Scientist: The target is a phage integrase SAM-like domain-containing protein from Flavobacteriaceae.

Target sequence: MEVNLAYYRKKDWRKFLEMIDDRDSMHDTWKEWHKSYLIAKRNLTSQGLVVNDFAVDLNELKKYCSNRGLKIDGKARSQFVSDIK

Starting minibinder: MSKEFIRSMRKYSALTDKAAAEGNRAMSNAVLRELIKLYKAGTLEEQKAVKELTARLLSKFFPSIDVAVEPDKNQ

Modelled complex:
């Protein structure tokens, strides 16, 4: 079983927070988010899952959601990663 | 899907909800381990159902992390 984790670059963090429709689900800083990301990656890897990092292009994410009439929330971002990978 | 698989999936769905309500990481890890076993033994249809429950489990325990559980690459 494989999982892809959506990875957001530090340089993109401010733009990401301004773009998404579920801002309250995300940490204020990239550093806090990245720490949670590493904890999740380590936990899932320790369970025997194959864990891949998927670097998200914010322009493509925005286009993907707009074309489908989706809010840019966690469900849509996960769907984007699954569809585009 | 077998009746045994459906019964197991109902059990693990309920345990997922219970673990989330209690914040019980040990139970979450145990459920994930069992879902991996079911996946390995499952038909393609059963594997899809396991992936869907796995995604729900992970969204509850890592809410700021956007997770996509992969389609089977060995098609």
């Amino acid at each position: 079983m494989e999982v892809n984790l959506a990875y957001y670059r530090k340089k993109d963090w401010r733009k990401f927070l301004e773009m998404i429709d579920d801002r309250d689900s995300m940490h204020d800083t990239w550093k806090e988010w990245h720490k949670s990301y590493l904890i999740a990656k380590r936990n899932l890897t320790s369970q025997g899952l194959v864990v891949n990092d998927f670097a998200v292009d914010l322009n493509e994410l925005k286009k993907y959601c707009s074309n489908r009439g989706l809010k840019i929330d966690g469900k849509a971002r996960s769907q984007f990663v699954s569809d585009i990978k | 899907m077998s009746k045994e698989f459906i019964r197991s999936m109902r059990k693990y769905s309920a345990l997922t909800d219970k673990a989330a309500a209690e914040g019980n990481r040990a139970m979450s890890n145990a459920v994930l381990r069992e879902l991996i076993k079911l996946y390995k033994a499952g038909t393609l249809e059963e594997q899809k159902a396991v992936k869907e429950l796995t995604a729900r489990l992970l969204s509850k325990f890592f809410p700021s992390i956007d997770v996509a559980v992969e389609p089977d690459k060995n098609q």

Every structure and binding effect discussed here is computed rather than measured.

What happens with the binder edits S64->Q, I65->W and A68->L?

Colleague: Predicted affinity is far lower. In the binder's loop, Q64 loses serine's hydrogen bonds to target H27 and W33. W65 hydrogen-bonds to target S36 but gives up isoleucine's packing against W33 and Y37. On the binder's strand, L68 stays paired with target N4 but loses V81. Binder L58 and F62 also shed contacts, so the added bulk may fit poorly, though no single edit can be blamed. The starting design remains the parent.

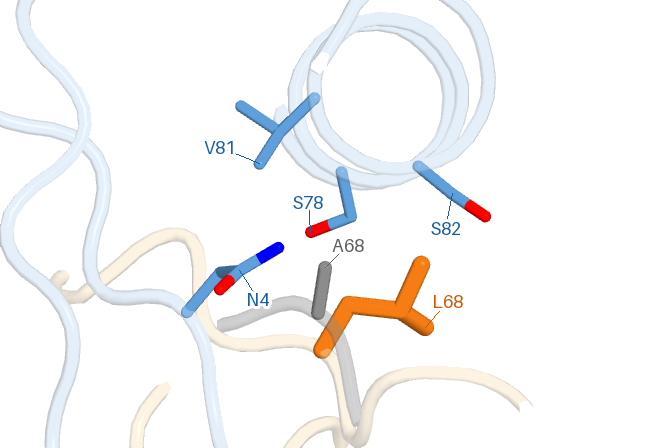
A68->L beside target N4, V81 and S82, with the old side chain gray, the new one orange and target residues blue. In every panel, a dashed line is a polar contact in that particular model; the text follows the consensus of the predictions, so the two can differ.

Scientist: What about S64->K alone?

Colleague: This mutant is predicted to bind more tightly. Serine hydrogen-bonds to target H27, whereas lysine lies against that ring and hydrogen-bonds to the backbone of target S25. The backbone bond to target W33 persists. Lysine's long carbon chain and terminal amine seem to suit this spot, even though binder V67 and E70 lose some packing. This becomes the parent.

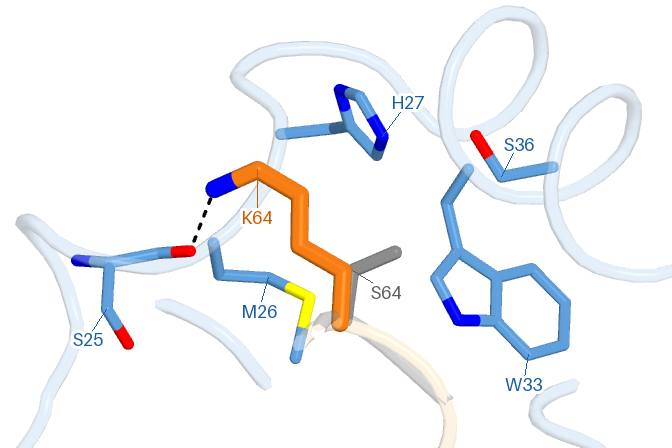
S64->K with target S25, H27 and W33.

Scientist: And E70->T, on the binder's strand?

Colleague: Predicted binding is essentially unchanged. Glutamate touches and hydrogen-bonds to target S82. Threonine instead rests against target N4 and adds a hydrogen bond to the backbone of E2. Backbone pairing with target E2 holds either way, so this looks like an even trade. The parent keeps E70.

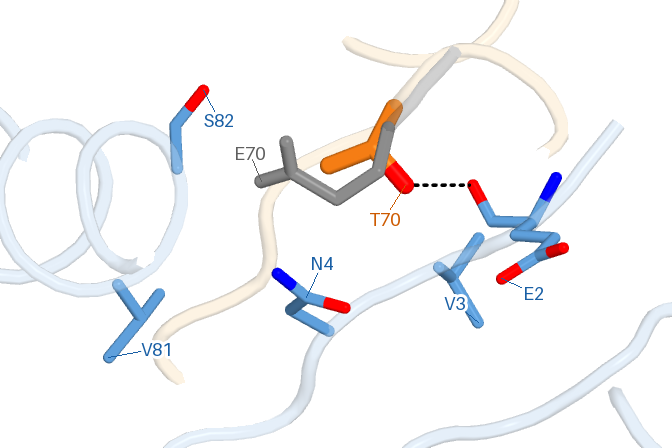
E70->T with target E2, N4 and S82.

Scientist: Suppose E70->T comes with the helix edits R25->M and L58->I?

Colleague: Together they are expected to enhance affinity. R25 has no lasting target contact, and M25 only grazes target N43. I58 meets target L44 as leucine does, while T70 keeps its pairing with target E2 and loses S82. Elsewhere, binder R33 gains a hydrogen bond to target Q47, and binder N29 packs against that glutamine. Since E70->T alone is neutral, the gain presumably involves the helix edits, but their roles can't be separated. All three carry forward.

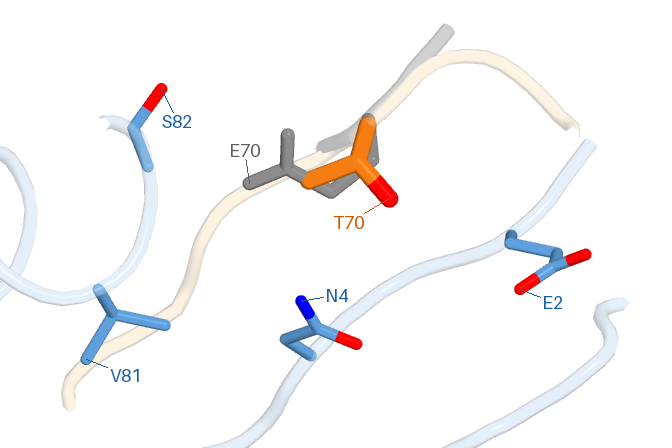
E70->T in the combined mutant, near target E2, N4 and S82.

Scientist: How does R33->M fare, in the binder's second helix?

Colleague: It is expected to hurt binding. Arginine hydrogen-bonds to target Q47, while methionine only brushes it and has no side-chain donor to offer. Losing that polar link is the likely cause, and R33 stays.

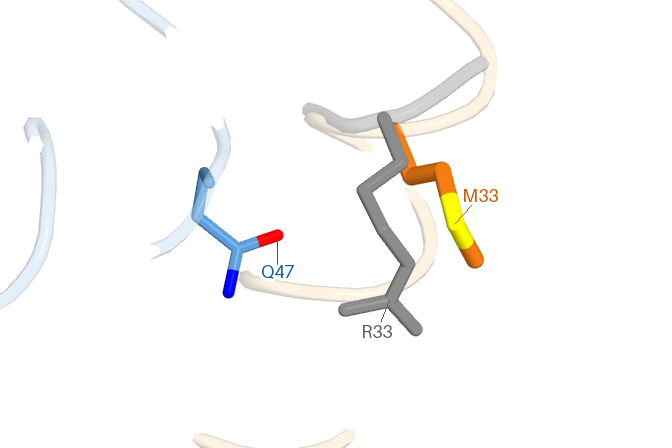
R33->M beside target Q47.

Scientist: What comes of I36->F, K64->S and V67->T?

Colleague: The mutant is predicted to bind much more weakly. In the second helix, F36 keeps target M1 but loses G48 and L49. S64 hydrogen-bonds to target H27 again and no longer reaches S25. T67 retains valine's contacts with target L5 and S78, but brings a hydroxyl to a site beside leucine. The earlier comparison of serine and lysine suggests that position 64 explains some of the loss, and the other edits may add to it. None is kept.

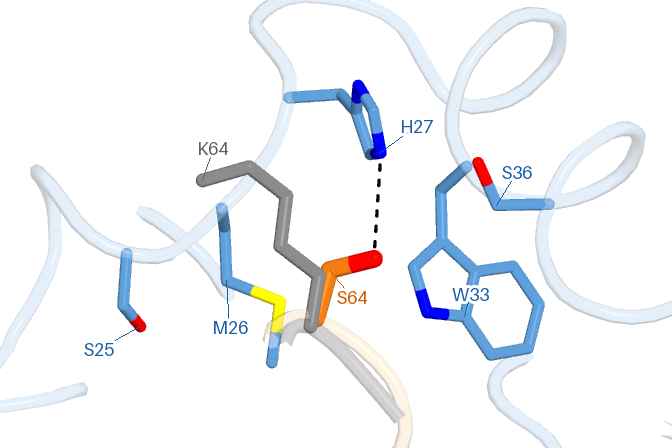
K64->S with target S25, H27 and W33.

Scientist: What does K51->I do in the binder's third helix?

Colleague: Predicted affinity is higher. Lysine hardly reaches target M1, whereas isoleucine packs against it, plausibly because a branched hydrocarbon suits methionine's nonpolar side chain. Binder I36 loses its contact with that methionine, but binder I58 gains target V3, and binder A68 and T70 add hydrogen bonds to target N4. The parent now includes I51.

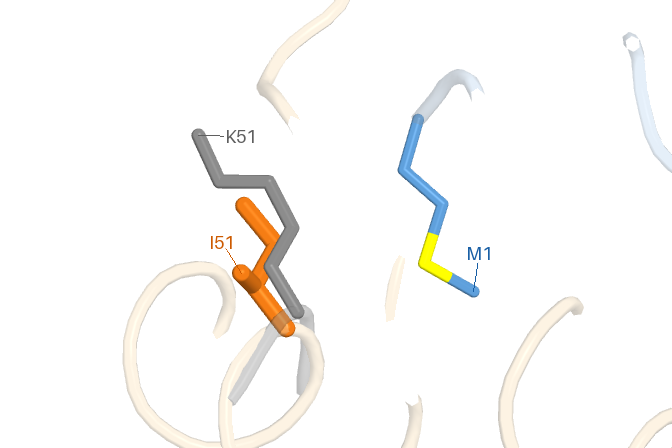
K51->I beside target M1.

Scientist: And D72->E, in the binder's tail?

Colleague: Predicted affinity stays about level. Both acids hydrogen-bond to the backbone of target M1. Glutamate avoids aspartate's close approach to the negative charge of target E2, but also loses the packing on M1. Those effects may cancel, and D72 remains.

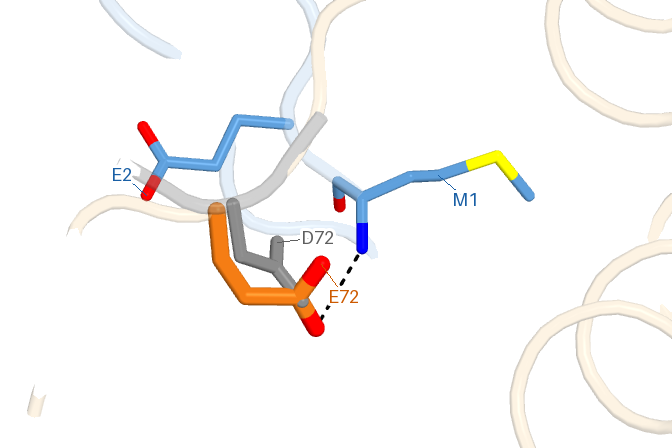
D72->E with target M1 and E2.

Scientist: How about N29->H, in the second helix?

Colleague: It is expected neither to help nor to hurt. Histidine reproduces asparagine's hydrogen bond to target N43 and its packing against Q47. Both side chains can donate and accept hydrogen bonds, which may make them interchangeable here. The parent keeps N29.

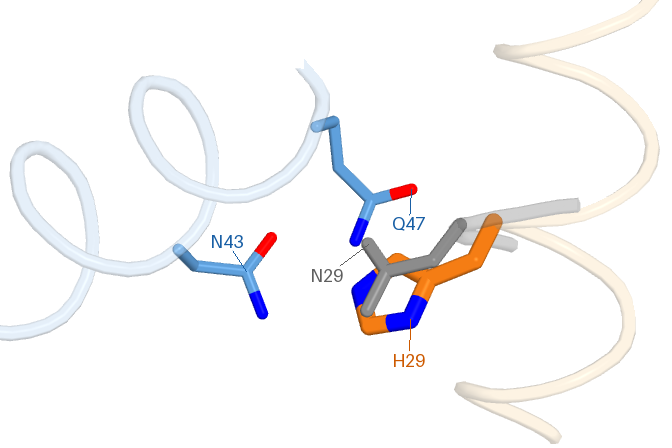
N29->H with target N43 and Q47.

Scientist: What is the effect of N29->E, I51->K and V67->L?

Colleague: Predicted binding is reduced. E29 preserves the contacts with target N43 and Q47, K51 still touches target M1, and L67 adds target V3 alongside L5. The losses lie elsewhere: binder V50 leaves target M1, binder I58 leaves target V3, and binder A68 drops a hydrogen bond to target N4. Undoing the favorable isoleucine at 51 is a reasonable suspect, though this mutant doesn't isolate it. The parent stands.

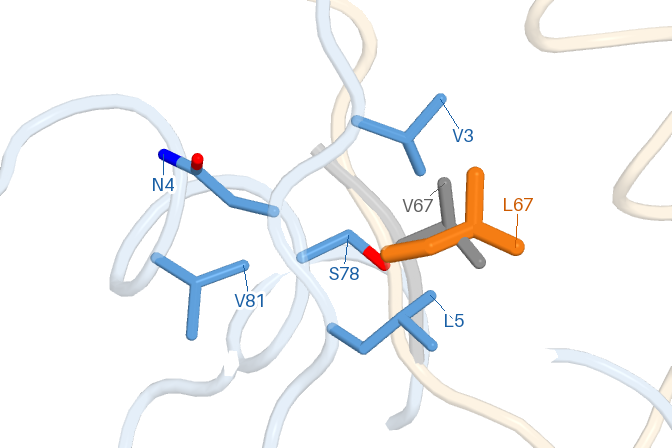
V67->L with target V3, L5 and S78.

Scientist: And K73->L, near the binder's C-terminus?

Colleague: There is little change in predicted binding. Lysine only skims target E2, and leucine makes no sustained contact, so this position appears to contribute little. The edit is dropped.

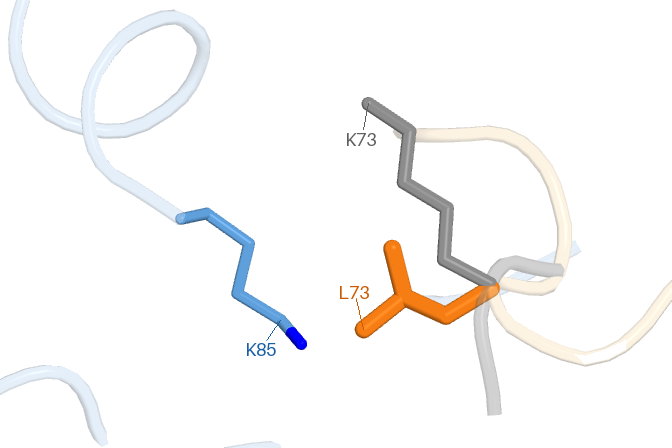
K73->L with target K85.

Scientist: What happens with I51->A, A68->S and T70->S?

Colleague: These edits are expected to reduce affinity. A51 scarcely reaches target M1, and binder V50 loses that contact too. S68 hydrogen-bonds to target N4 and still touches S82, but loses alanine's packing against target V81. S70 preserves threonine's hydrogen bonds to target E2 and N4. With the strand still paired, thinner nonpolar packing seems the likeliest explanation, although each edit's share is unknown. None carries forward.

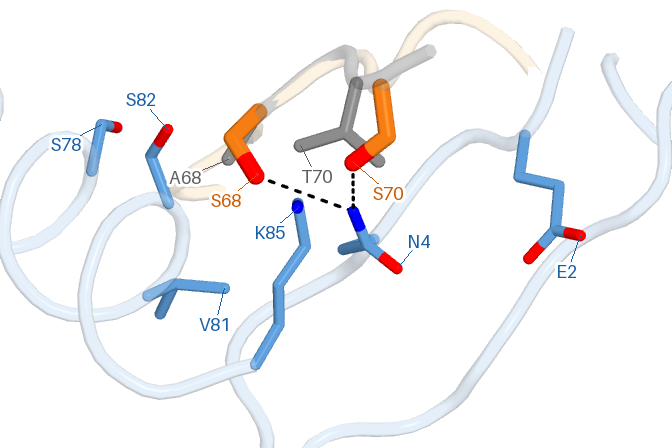
A68->S and T70->S with target E2, N4, V81 and S82.

Scientist: How do K64->S, V69->Y and T70->K compare with the parent?

Colleague: Predicted affinity is lower. S64 gives up the bond to the backbone of target S25. On the strand, Y69 contacts target V3 where valine contacts M1, and K70 trades the hydrogen bond to target N4 for packing against E2. Binder V50, I51 and T54 all lose target M1 as well. The tyrosine may disturb that cluster, but serine at 64 is already a predicted disadvantage on its own. The parent is retained.

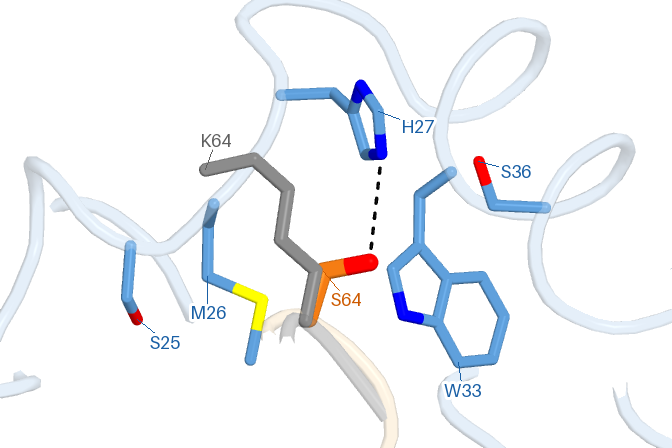
K64->S near target S25, M26, H27 and W33.

Scientist: What about N74->H, in the tail?

Colleague: Predicted binding is effectively the same. Neither residue holds a contact with the target, which fits a position outside the interface. N74 stays.

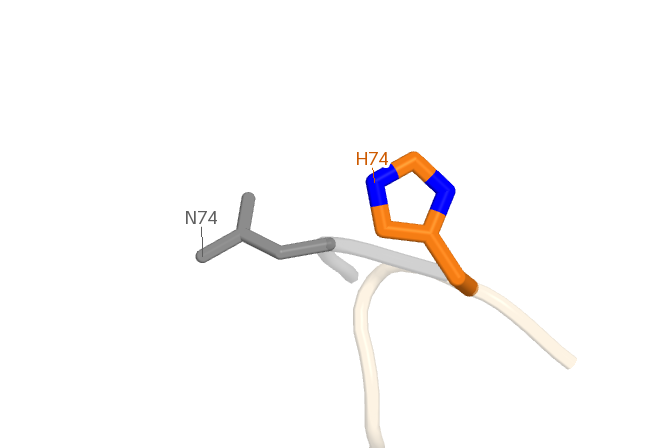
N74->H, with the old binder overlaid on the new pose and no target residue near enough to draw.

Scientist: And V67->A with D72->L and K73->H?

Colleague: This mutant is predicted to bind about as tightly as the parent. A67 keeps its backbone hydrogen bond to target S78 but loses L5. L72 gives up the hydrogen bond to target M1 and removes the like charge near E2, packing against both and against target V50. H73, like lysine, only grazes target E2. Gains at 72 might offset losses at 67, or all the effects could be small. The parent doesn't change.

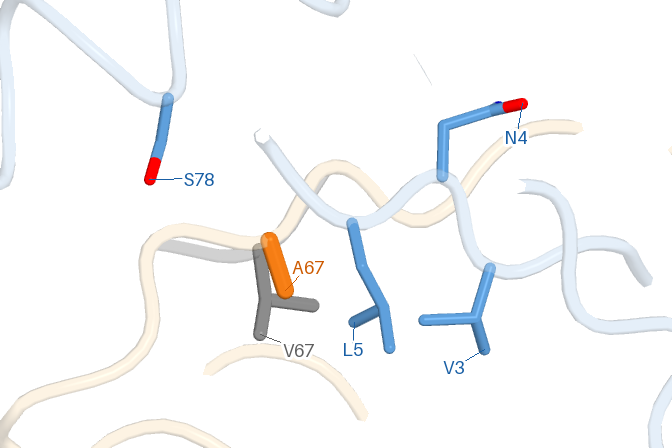
V67->A with target V3, L5 and S78.

Scientist: What follows from D66->Q, A68->Q and D72->I?

Colleague: Predicted binding is sharply reduced. Just before the strand, Q66 still hydrogen-bonds to target A6 and Y8 and also bonds to R77, but a neutral amide cannot keep aspartate's salt bridge with that arginine. Q68 adds hydrogen bonds to the backbone of target V81 and S82, while I72 touches target M1 without hydrogen-bonding to it. Binder V67 and T70 also lose their bonds to target S78 and N4, respectively. The missing charge pair and a strand disturbed by the larger residue at 68 are both plausible causes. The edits are set aside.

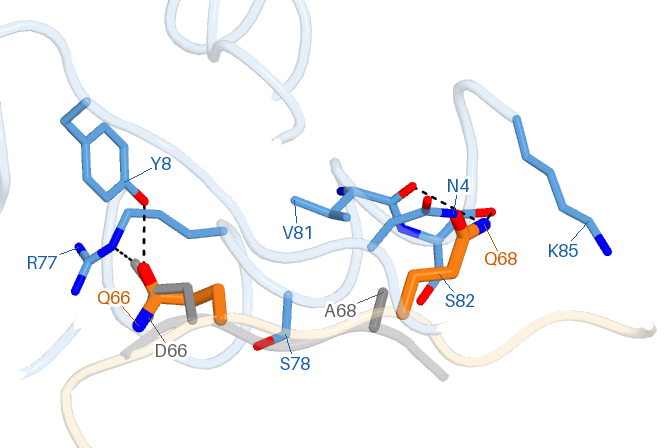
D66->Q and A68->Q with target N4, Y8, R77, V81 and S82.

Scientist: Which design comes out best overall?

Colleague: The current parent, which carries R25->M, K51->I, L58->I, S64->K and E70->T. It is predicted to bind far more tightly than the starting design, and its interface is modelled with confidence.

Its sequence is: MSKEFIRSMRKYSALTDKAAAEGNMAMSNAVLRELIKLYKAGTLEEQKAVIELTARLISKFFPKIDVAVTPDKNQ

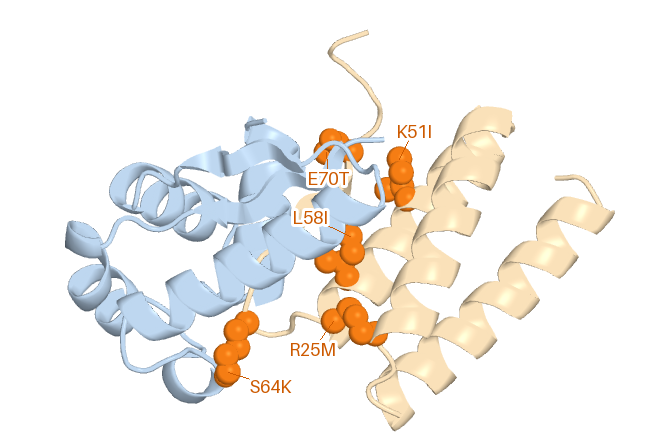
The final complex, with the target pale blue, the binder pale orange and side chains that differ from the start as orange spheres.

Scientist: So what does this target want from a binder?

Colleague: The predictions favor backbone pairing of binder positions 66, 68 and 70 with target A6, N4 and E2, flanked by nonpolar packing. Binder Y39, V50, I51, T54 and V69 gather around target M1, while binder L32, I58, F62 and I65 cover the target helix from W33 to Q47.

The clearest side-chain preferences come from single edits: a hydrophobic isoleucine at 51, a lysine at 64 long enough to reach the backbone of target S25, and a hydrogen-bonding arginine at 33 for target Q47. Combined edits suggest, less firmly, keeping an acid at 66 for target R77 and a small alanine at 68 against target V81. Binder positions 29 and 72 to 74 tolerate the single edits tried, without predicted gain.

The predictions argue against thinning the packing around target M1. They also counsel against extra bulk at binder positions 36, 65, 68 and 69, although that evidence comes only from mutants with several edits.